Scientist: The target is FlhD, a flagellar transcriptional regulator from Acidovorax sp. The site is a mostly helical surface that mixes charged and nonpolar side chains, and the binder is a nanobody.

Target sequence: MTSEQLLAEIREANLTYLMLAQTLIRQDKAEAVFRLGLNEEAADILASLSAAQVLKLASRNTLLCSFRVDDELVWSLLTSHNTPRKAASEATNTLHANILMASRVSEVL

Starting binder: EVQLVESGGRLVRTGGSLRLSCAASGRTIGDYNMGWFRQAPGKEREVVAAILRYLNGEWHADFVKGRFTISRDNAKNTVYLQMNSLKPEDTAVYYCAAFRFGGDDDEEEYWGQGTQVTVSS

This is the structural model for those sequences.
């Protein structure tokens, strides 16, 4: 995939995300706020955008959405399943997980 | 190259129903965002409804208030606009369009020639 093709796909993903978000909000705002991770004010603004505004917002070179799973500990757990480990390796992984959790707590504050 | 041909536009009475068809050729409509637009005399062209390439849900402009339904049949390479409870304000030329984003701010954009819908009294 060329860089130009990648940017085109990013813009398509943004358009799809925005239209889905508007649909969710218009059907059930409380559910949409939960599923989208938006506050109610942001949801009202997003639902009110015209088609022209949606297209302009979608035409960016970066994704408008971000991962809601961005914790290094969660990423580590997802990649280590089904892999047997020695007791020493497990102790090492536990130590690394504790260090990552401490770092994440500091970052959130 | 995508070629789009609209059909089904005609004169109908207020409160009537009409189904427009947009037959596509050259490429599969599943690779494009599809939309219906309209242009009344003295007005700018405006979007009526859309179905996105990656989301098979419909989007509608507020002014249709659920009176219109867009649908897509990929097997027939055709997009439809079901129009119910028609009003004189719906009188316009209706256009089918296919579009997708391209690289370097280019977009692929194809339009049909339009079909006239006239809603009397």
């Amino acid at each position: 995939m060329t860089s130009e093709q990648l940017l085109a796909e990013i813009r398509e993903a943004n358009l799809t995300y925005l239209m889905l978000a508007q649909t969710l909000i218009r059907q059930d705002k409380a559910e949409a706020v939960f599923r989208l991770g938006l506050n109610e004010e942001a949801a009202d603004i997003l639902a009110s955008l015209s088609a022209a505004q949606v297209l302009k917002l979608a035409s960016r070179n970066t994704l408008l959405c971000s991962f809601r799973v961005d914790d290094e500990l969660v990423w580590s757990l997802l990649t280590s399943h089904n892999t047997p480990r020695k007791a020493a390796s497990e102790a090492t992984n536990t130590l690394h997980a504790n260090i990552l959790m401490a770092s994440r707590v500091s970052e959130v504050l | 190259e995508v070629q789009l041909v609209e059909s089904g536009g005609r004169l109908v009475r207020t409160g009537g129903s009409l189904r427009l068809s947009c037959a596509a050729s050259g490429r599969t409509i599943g690779d494009y965002n599809m939309g219906w637009f309209r242009q009344a005399p003295g007005k700018e062209r405006e979007v009526v409804a859309a179905i996105l390439r990656y989301l098979n849900g419909e989007w509608h402009a507020d002014f249709v208030k659920g009176r219109f339904t867009i649908s897509r049949d990929n097997a027939k390479n055709t997009v439809y606009l079901q129009m119910n409870s028609l009003k004189p304000e719906d009188t316009a030329v209706y256009y089918c369009a296919a579009f997708r984003f391209g690289g370097d701010d280019d977009e692929e954009e194809y339009w049909g020639q339009g079909t006239q819908v006239t809603v009397s009294s």

Colleague: All the structures and binding effects here are computed by a model, not measured in a laboratory. Numbering runs sequentially along each chain, without an antibody scheme. Each round makes replacements in the reference, meaning the best binder so far.

Scientist: In CDR3, do G to I at position 102 and D to N at position 104 compromise binding relative to the start?

Colleague: No, the prediction is equally poor. Neither design docks convincingly, so adding bulk and removing a negative charge leaves no reliable contacts to compare.

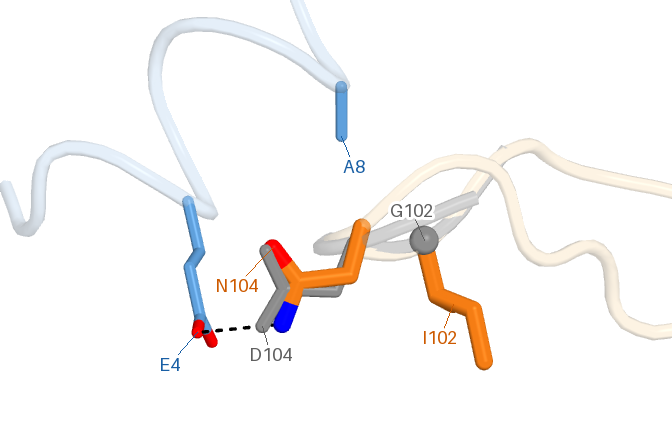
Binder replacements G to I at position 102 and D to N at position 104, with old side chains gray, new ones orange and target E4 and A8 blue. Here and below, any dashes link polar atoms that lie close in one sampled model; a bond that most other predictions lack is treated as absent in the text.

Scientist: Does binding get worse or better with R to N at position 53, in CDR2?

Colleague: Most likely neither, by the prediction. A short, neutral amide replaces the long, positive side chain, and the binder's placement stays uncertain.

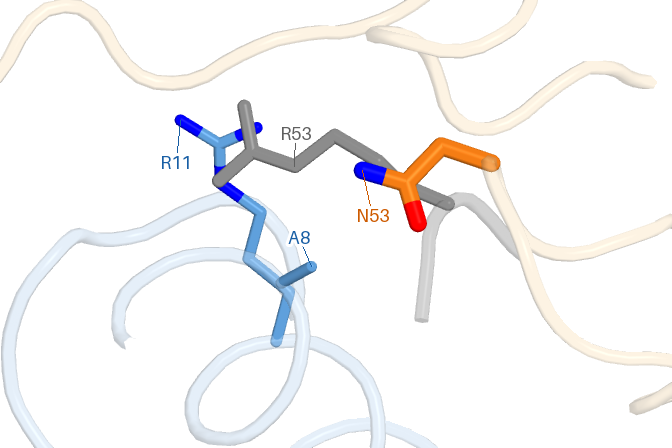
R to N at position 53, with target A8 and R11 and the old binder laid onto the new pose.

Scientist: Evaluate the effect on affinity of R to Y at position 53 with D to S at position 104.

Colleague: There is no discernible effect on predicted affinity. Trading two charges for an aromatic ring and a small polar group still gives no dependable interface.

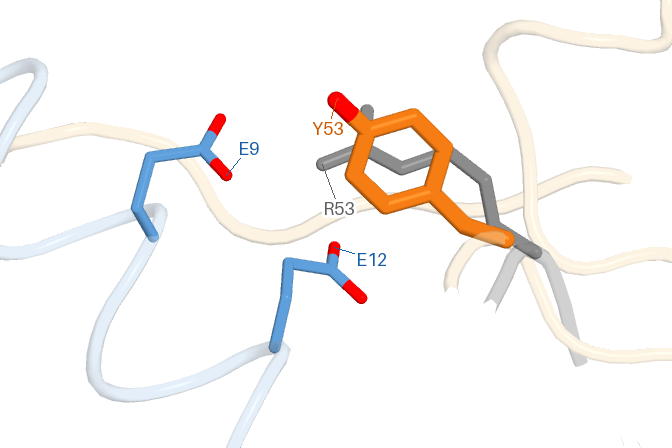
R to Y at position 53, with target E9 and E12.

Scientist: Claim: L to G at position 55, in CDR2, makes a better binder. Agree or disagree?

Colleague: Disagree; it is predicted to be just as poor. Glycine removes a nonpolar side chain and frees the backbone, but docking remains unresolved. The start is still the reference.

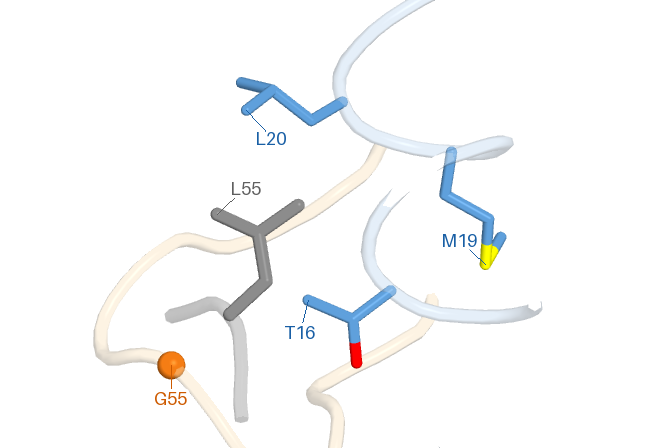
L to G at position 55, with target T16, M19 and L20.

Scientist: After Y to I at position 54 and D to G at position 105, does it bind more or less avidly?

Colleague: Slightly more avidly, the model suggests, and both replacements carry forward. CDR2 trades a ring for a branched aliphatic side chain, and CDR3 loses a negative charge. The pose is still too uncertain to explain the gain or credit either change.

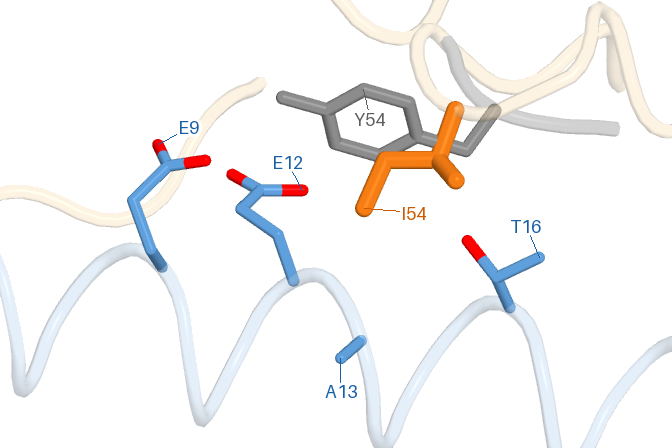
Y to I at position 54, with target E9, E12, A13 and T16.

Scientist: Do R to Y at position 53 and I to R at position 54 compromise binding relative to that reference?

Colleague: Yes, predicted binding is worse, so neither is kept. The pair moves a positive charge one place along CDR2, displacing the isoleucine. Position 54 may prefer a nonpolar residue, though there are no trustworthy contacts to show it here.

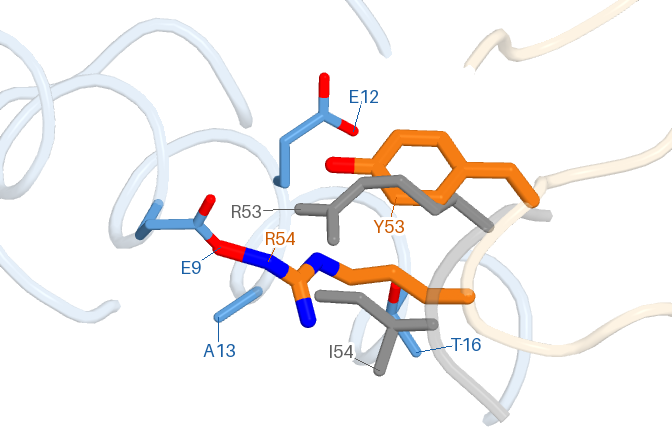
R to Y at position 53 and I to R at position 54, with target E9, E12, A13 and T16.

Scientist: Evaluate G to V at position 57 together with E to V at position 109.

Colleague: Predicted affinity increases greatly, and this becomes the reference. The binder now takes a defined position, with V57 in CDR2 resting against target T16 and L20. Valine offers that patch a nonpolar surface that glycine lacks. Binder V109, in CDR3, makes no consistent contact, so V57 looks the likelier cause, but removing the negative charge at 109 could also matter.

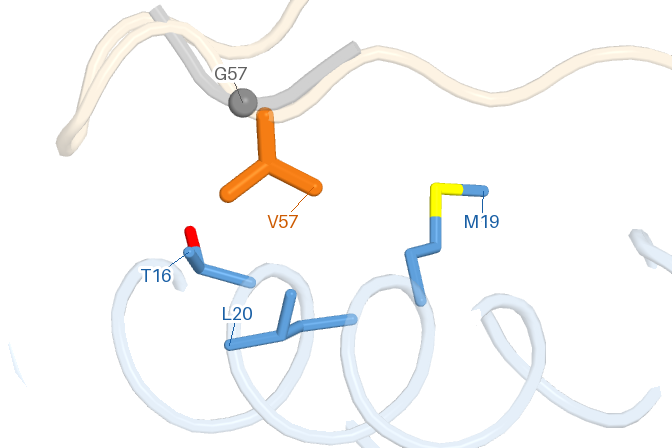
G to V at position 57, with target T16, M19 and L20.

Scientist: Claim: G to D at position 105 improves on the reference. Agree or disagree?

Colleague: Disagree; modelled binding is probably worse, and glycine stays. Binder G105 only grazes target R11 and S59, whereas aspartate lies against R11 and forms a salt bridge with it. The binder's framework also gains contacts with target R26. However, binder F101 loses its packing against target S59, and binder E107 leaves target L55. The new charge pair may come at a cost to the rest of CDR3.

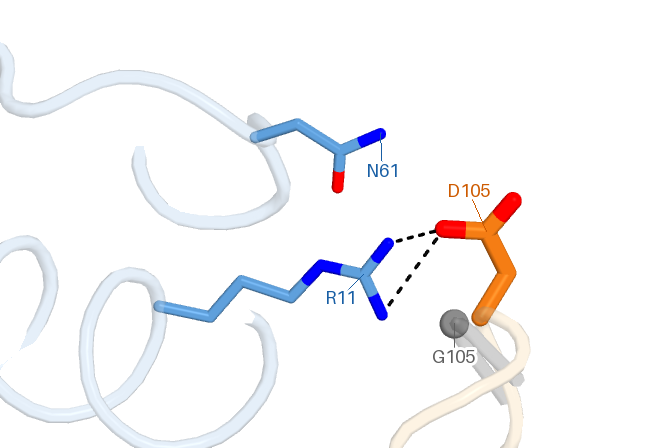
G to D at position 105, with target R11 and N61.

Scientist: With G to A at position 103 alongside G to D at position 105, is binding more or less avid?

Colleague: Apparently neither; predicted binding is about the same, and the reference stands. Alanine, like glycine, only brushes target E4 and R11. This time the aspartate has no lasting partner, while binder D104 gains a backbone hydrogen bond to target R11. The salt bridge from position 105 thus seems to depend on its surroundings.

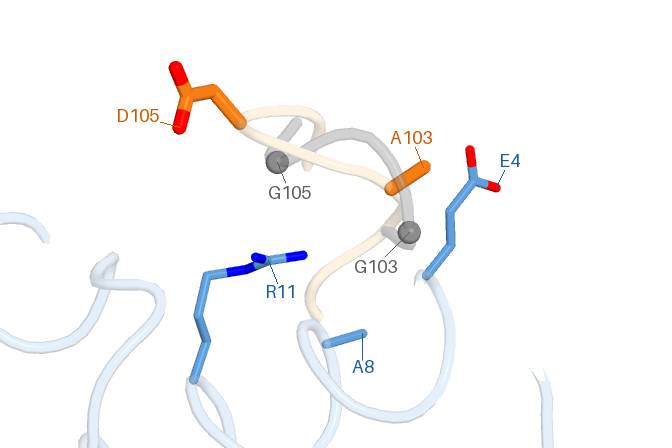
G to A at position 103 and G to D at position 105, with target E4, A8 and R11.

Scientist: Do N to G at position 56 and E to L at position 58 compromise binding?

Colleague: No, the prediction roughly matches the reference, which stays. Binder position 56 has no stable contact either way, and 58 just skims target T23. These CDR2 residues probably lie too far toward the edge for their chemistry to matter much.

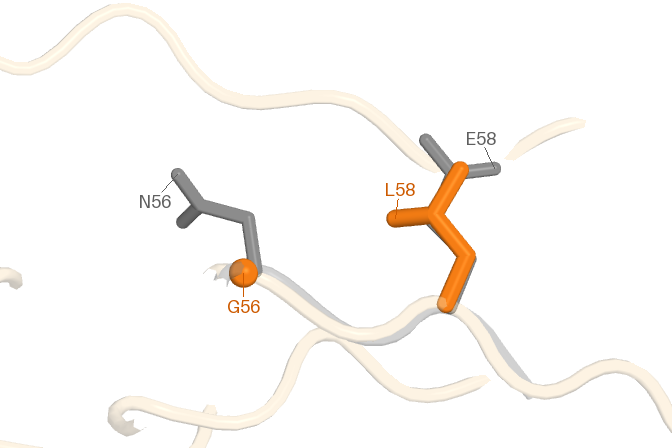
N to G at position 56 and E to L at position 58 in the binder.

Scientist: Is binding worse or better with F to I at position 101 and G to F at position 105?

Colleague: Worse, the model predicts, so both are dropped. Binder F101 spreads across target R11, E12, L15, L55 and S59. Isoleucine keeps most of that but misses L55, and the new ring at 105 finds no steady partner. Binder R100 gains salt bridges to target E9 and E12, but binder D62 loses its bridge to target R26, and binder G102 its backbone hydrogen bond to target R11. Either replacement could be responsible.

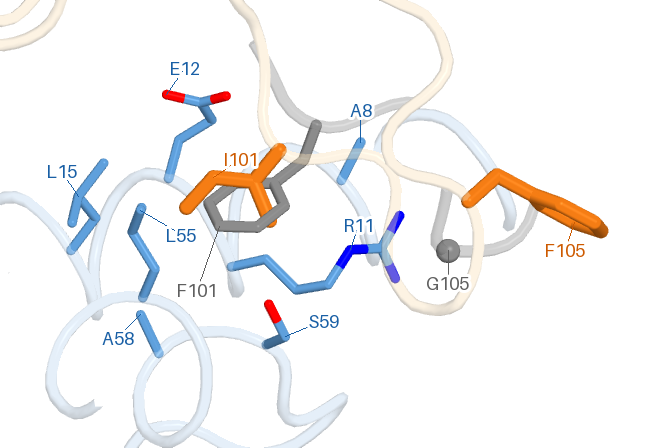
F to I at position 101 and G to F at position 105, with target residues including R11, E12, L15, L55 and S59.

Scientist: Evaluate G to S at position 30 with L to A at position 52.

Colleague: Computed affinity shows no clear change, so the reference holds. Position 30, in CDR1, has no persistent contact in either form. Binder L52 sits against target L15, T16 and M19, and alanine keeps the latter two, which may be enough.

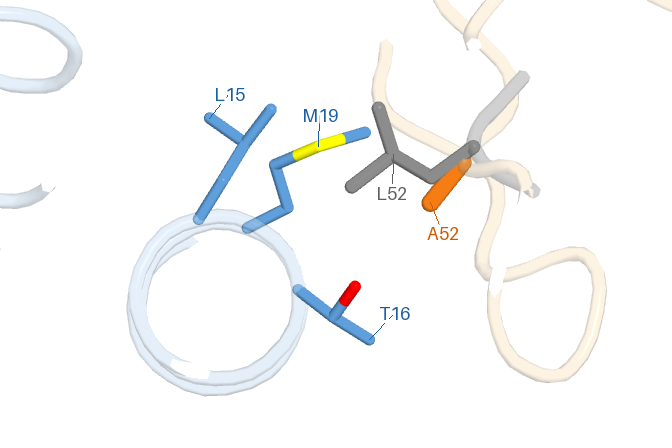
L to A at position 52, with target L15, T16 and M19.

Scientist: Claim: R to K at position 53 with G to Y at position 103 makes a better binder. Agree or disagree?

Colleague: Disagree; it is expected to bind worse and is set aside. Lysine preserves arginine's salt bridge to target E9. Tyrosine adds packing against target Q5 and A8, but neighbouring binder G102 loses its backbone hydrogen bond to target R11. A bulky ring may distort the loop, although the lysine could contribute too.

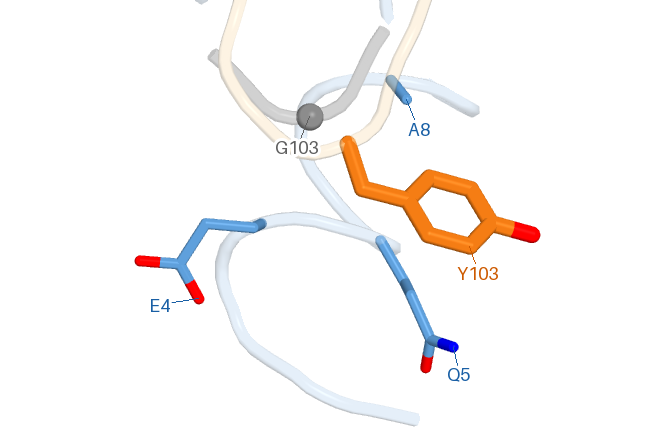
G to Y at position 103, with target E4, Q5 and A8.

Scientist: After E to L at position 107, does it bind more or less avidly?

Colleague: Slightly more avidly in the prediction, making this the reference. Both side chains touch target L55, but leucine plausibly suits that nonpolar neighbour better than a charged glutamate does. Elsewhere in CDR3, binder F101 now reaches target A58, and binder G105 makes a backbone hydrogen bond to target S59.

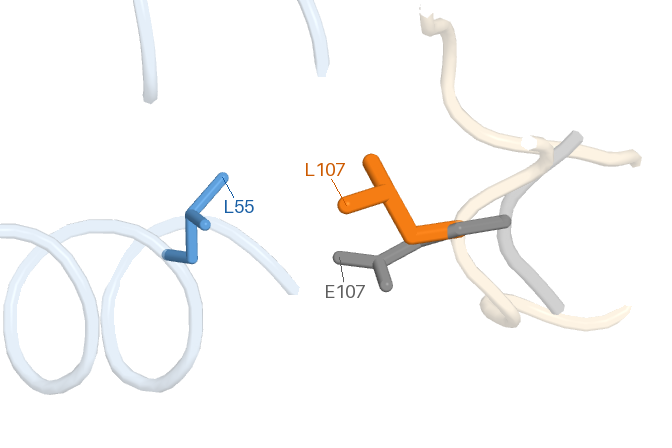
E to L at position 107, with target L55.

Scientist: Do N to K at position 33 and I to R at position 54 compromise binding?

Colleague: Yes, predicted binding is far worse, and neither is kept. In the reference, binder N33 in CDR1 hydrogen bonds to target E12, and binder I54 nestles against target E12 and T16. The variant has no credible docking at all. Positive charges might seem suited to a glutamate, but these long side chains may not fit. Both variants with arginine at 54 fare worse, though neither isolates it.

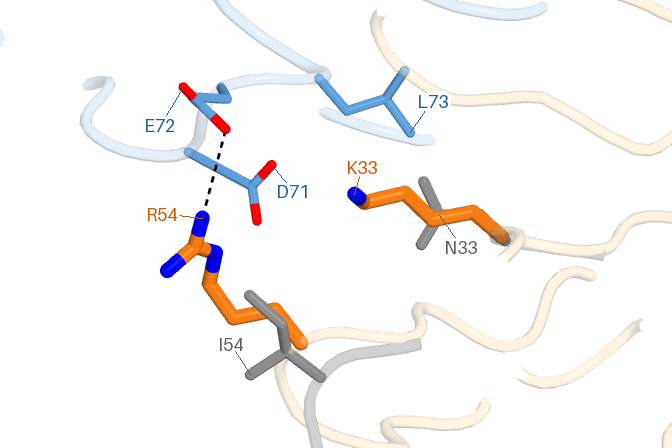
N to K at position 33 and I to R at position 54, with target D71, E72 and L73 and the old binder laid onto the new pose.

Scientist: Does binding get worse or better with R to K at position 53 and G to Q at position 105?

Colleague: Worse, according to the model, so the reference stays. Lysine again pairs with target E9. Glutamine lies against target R11 and hydrogen bonds to target N61, in place of glycine's backbone bond to target S59. Meanwhile, binder G103 loses its backbone bond to target R11, and binder F101 leaves target A58. CDR3 may fit less well, but lysine at 53 appears in two poorer variants and could share the blame.

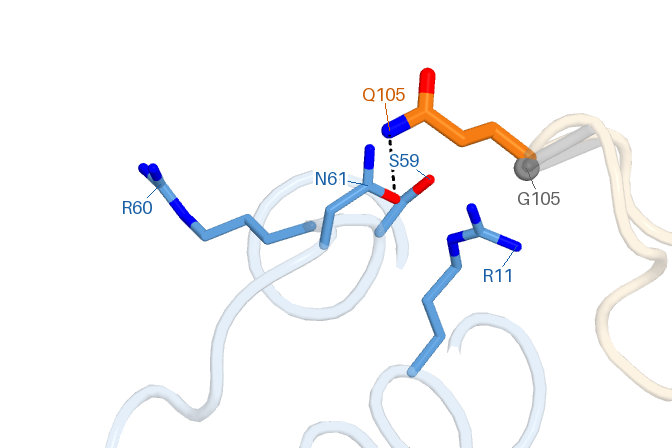
G to Q at position 105, with target R11, S59, R60 and N61.

Scientist: Which design is best overall?

Colleague: The one carrying Y to I at position 54, G to V at position 57, D to G at position 105, E to L at position 107 and E to V at position 109. It is predicted to bind far better than the start, with moderate confidence in its interface.

Its sequence: EVQLVESGGRLVRTGGSLRLSCAASGRTIGDYNMGWFRQAPGKEREVVAAILRILNVEWHADFVKGRFTISRDNAKNTVYLQMNSLKPEDTAVYYCAAFRFGGDGDLEVYWGQGTQVTVSS

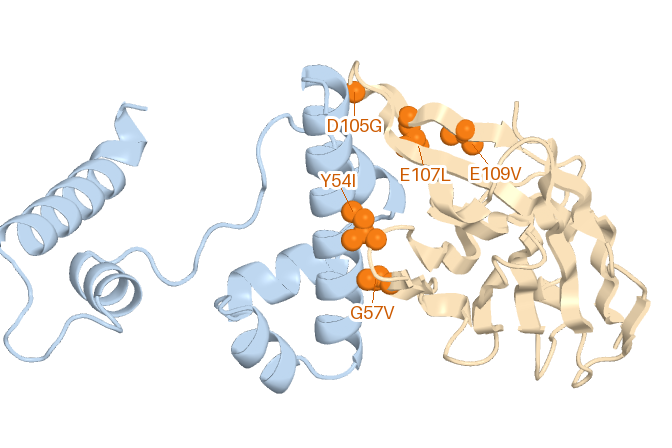
The final complex, with the target pale blue, the binder pale orange and side chains that differ from the start as orange spheres.

Scientist: What does this target want from a binder?

Colleague: The predictions favor nonpolar CDR2 side chains along the target helix, with binder I54 against E12 and T16, V57 against T16 and L20, and W59 against M19 while hydrogen bonding to Q22. Binder position 52 accepts leucine or alanine. Polar partners complete that surface: binder N33 for target E12, binder R53 for target E9, and framework D62 for target R26.

In CDR3, they favor a broad ring at 101, leucine at 107 against target L55, and glycines at 102, 103 and 105, whose backbones bond to target R11 or S59. Judging from paired replacements, it seems best to avoid bulk at 103 and 105 and long positive side chains at 33 and 54. An added salt bridge is no assurance of better predicted binding when neighbouring contacts give way.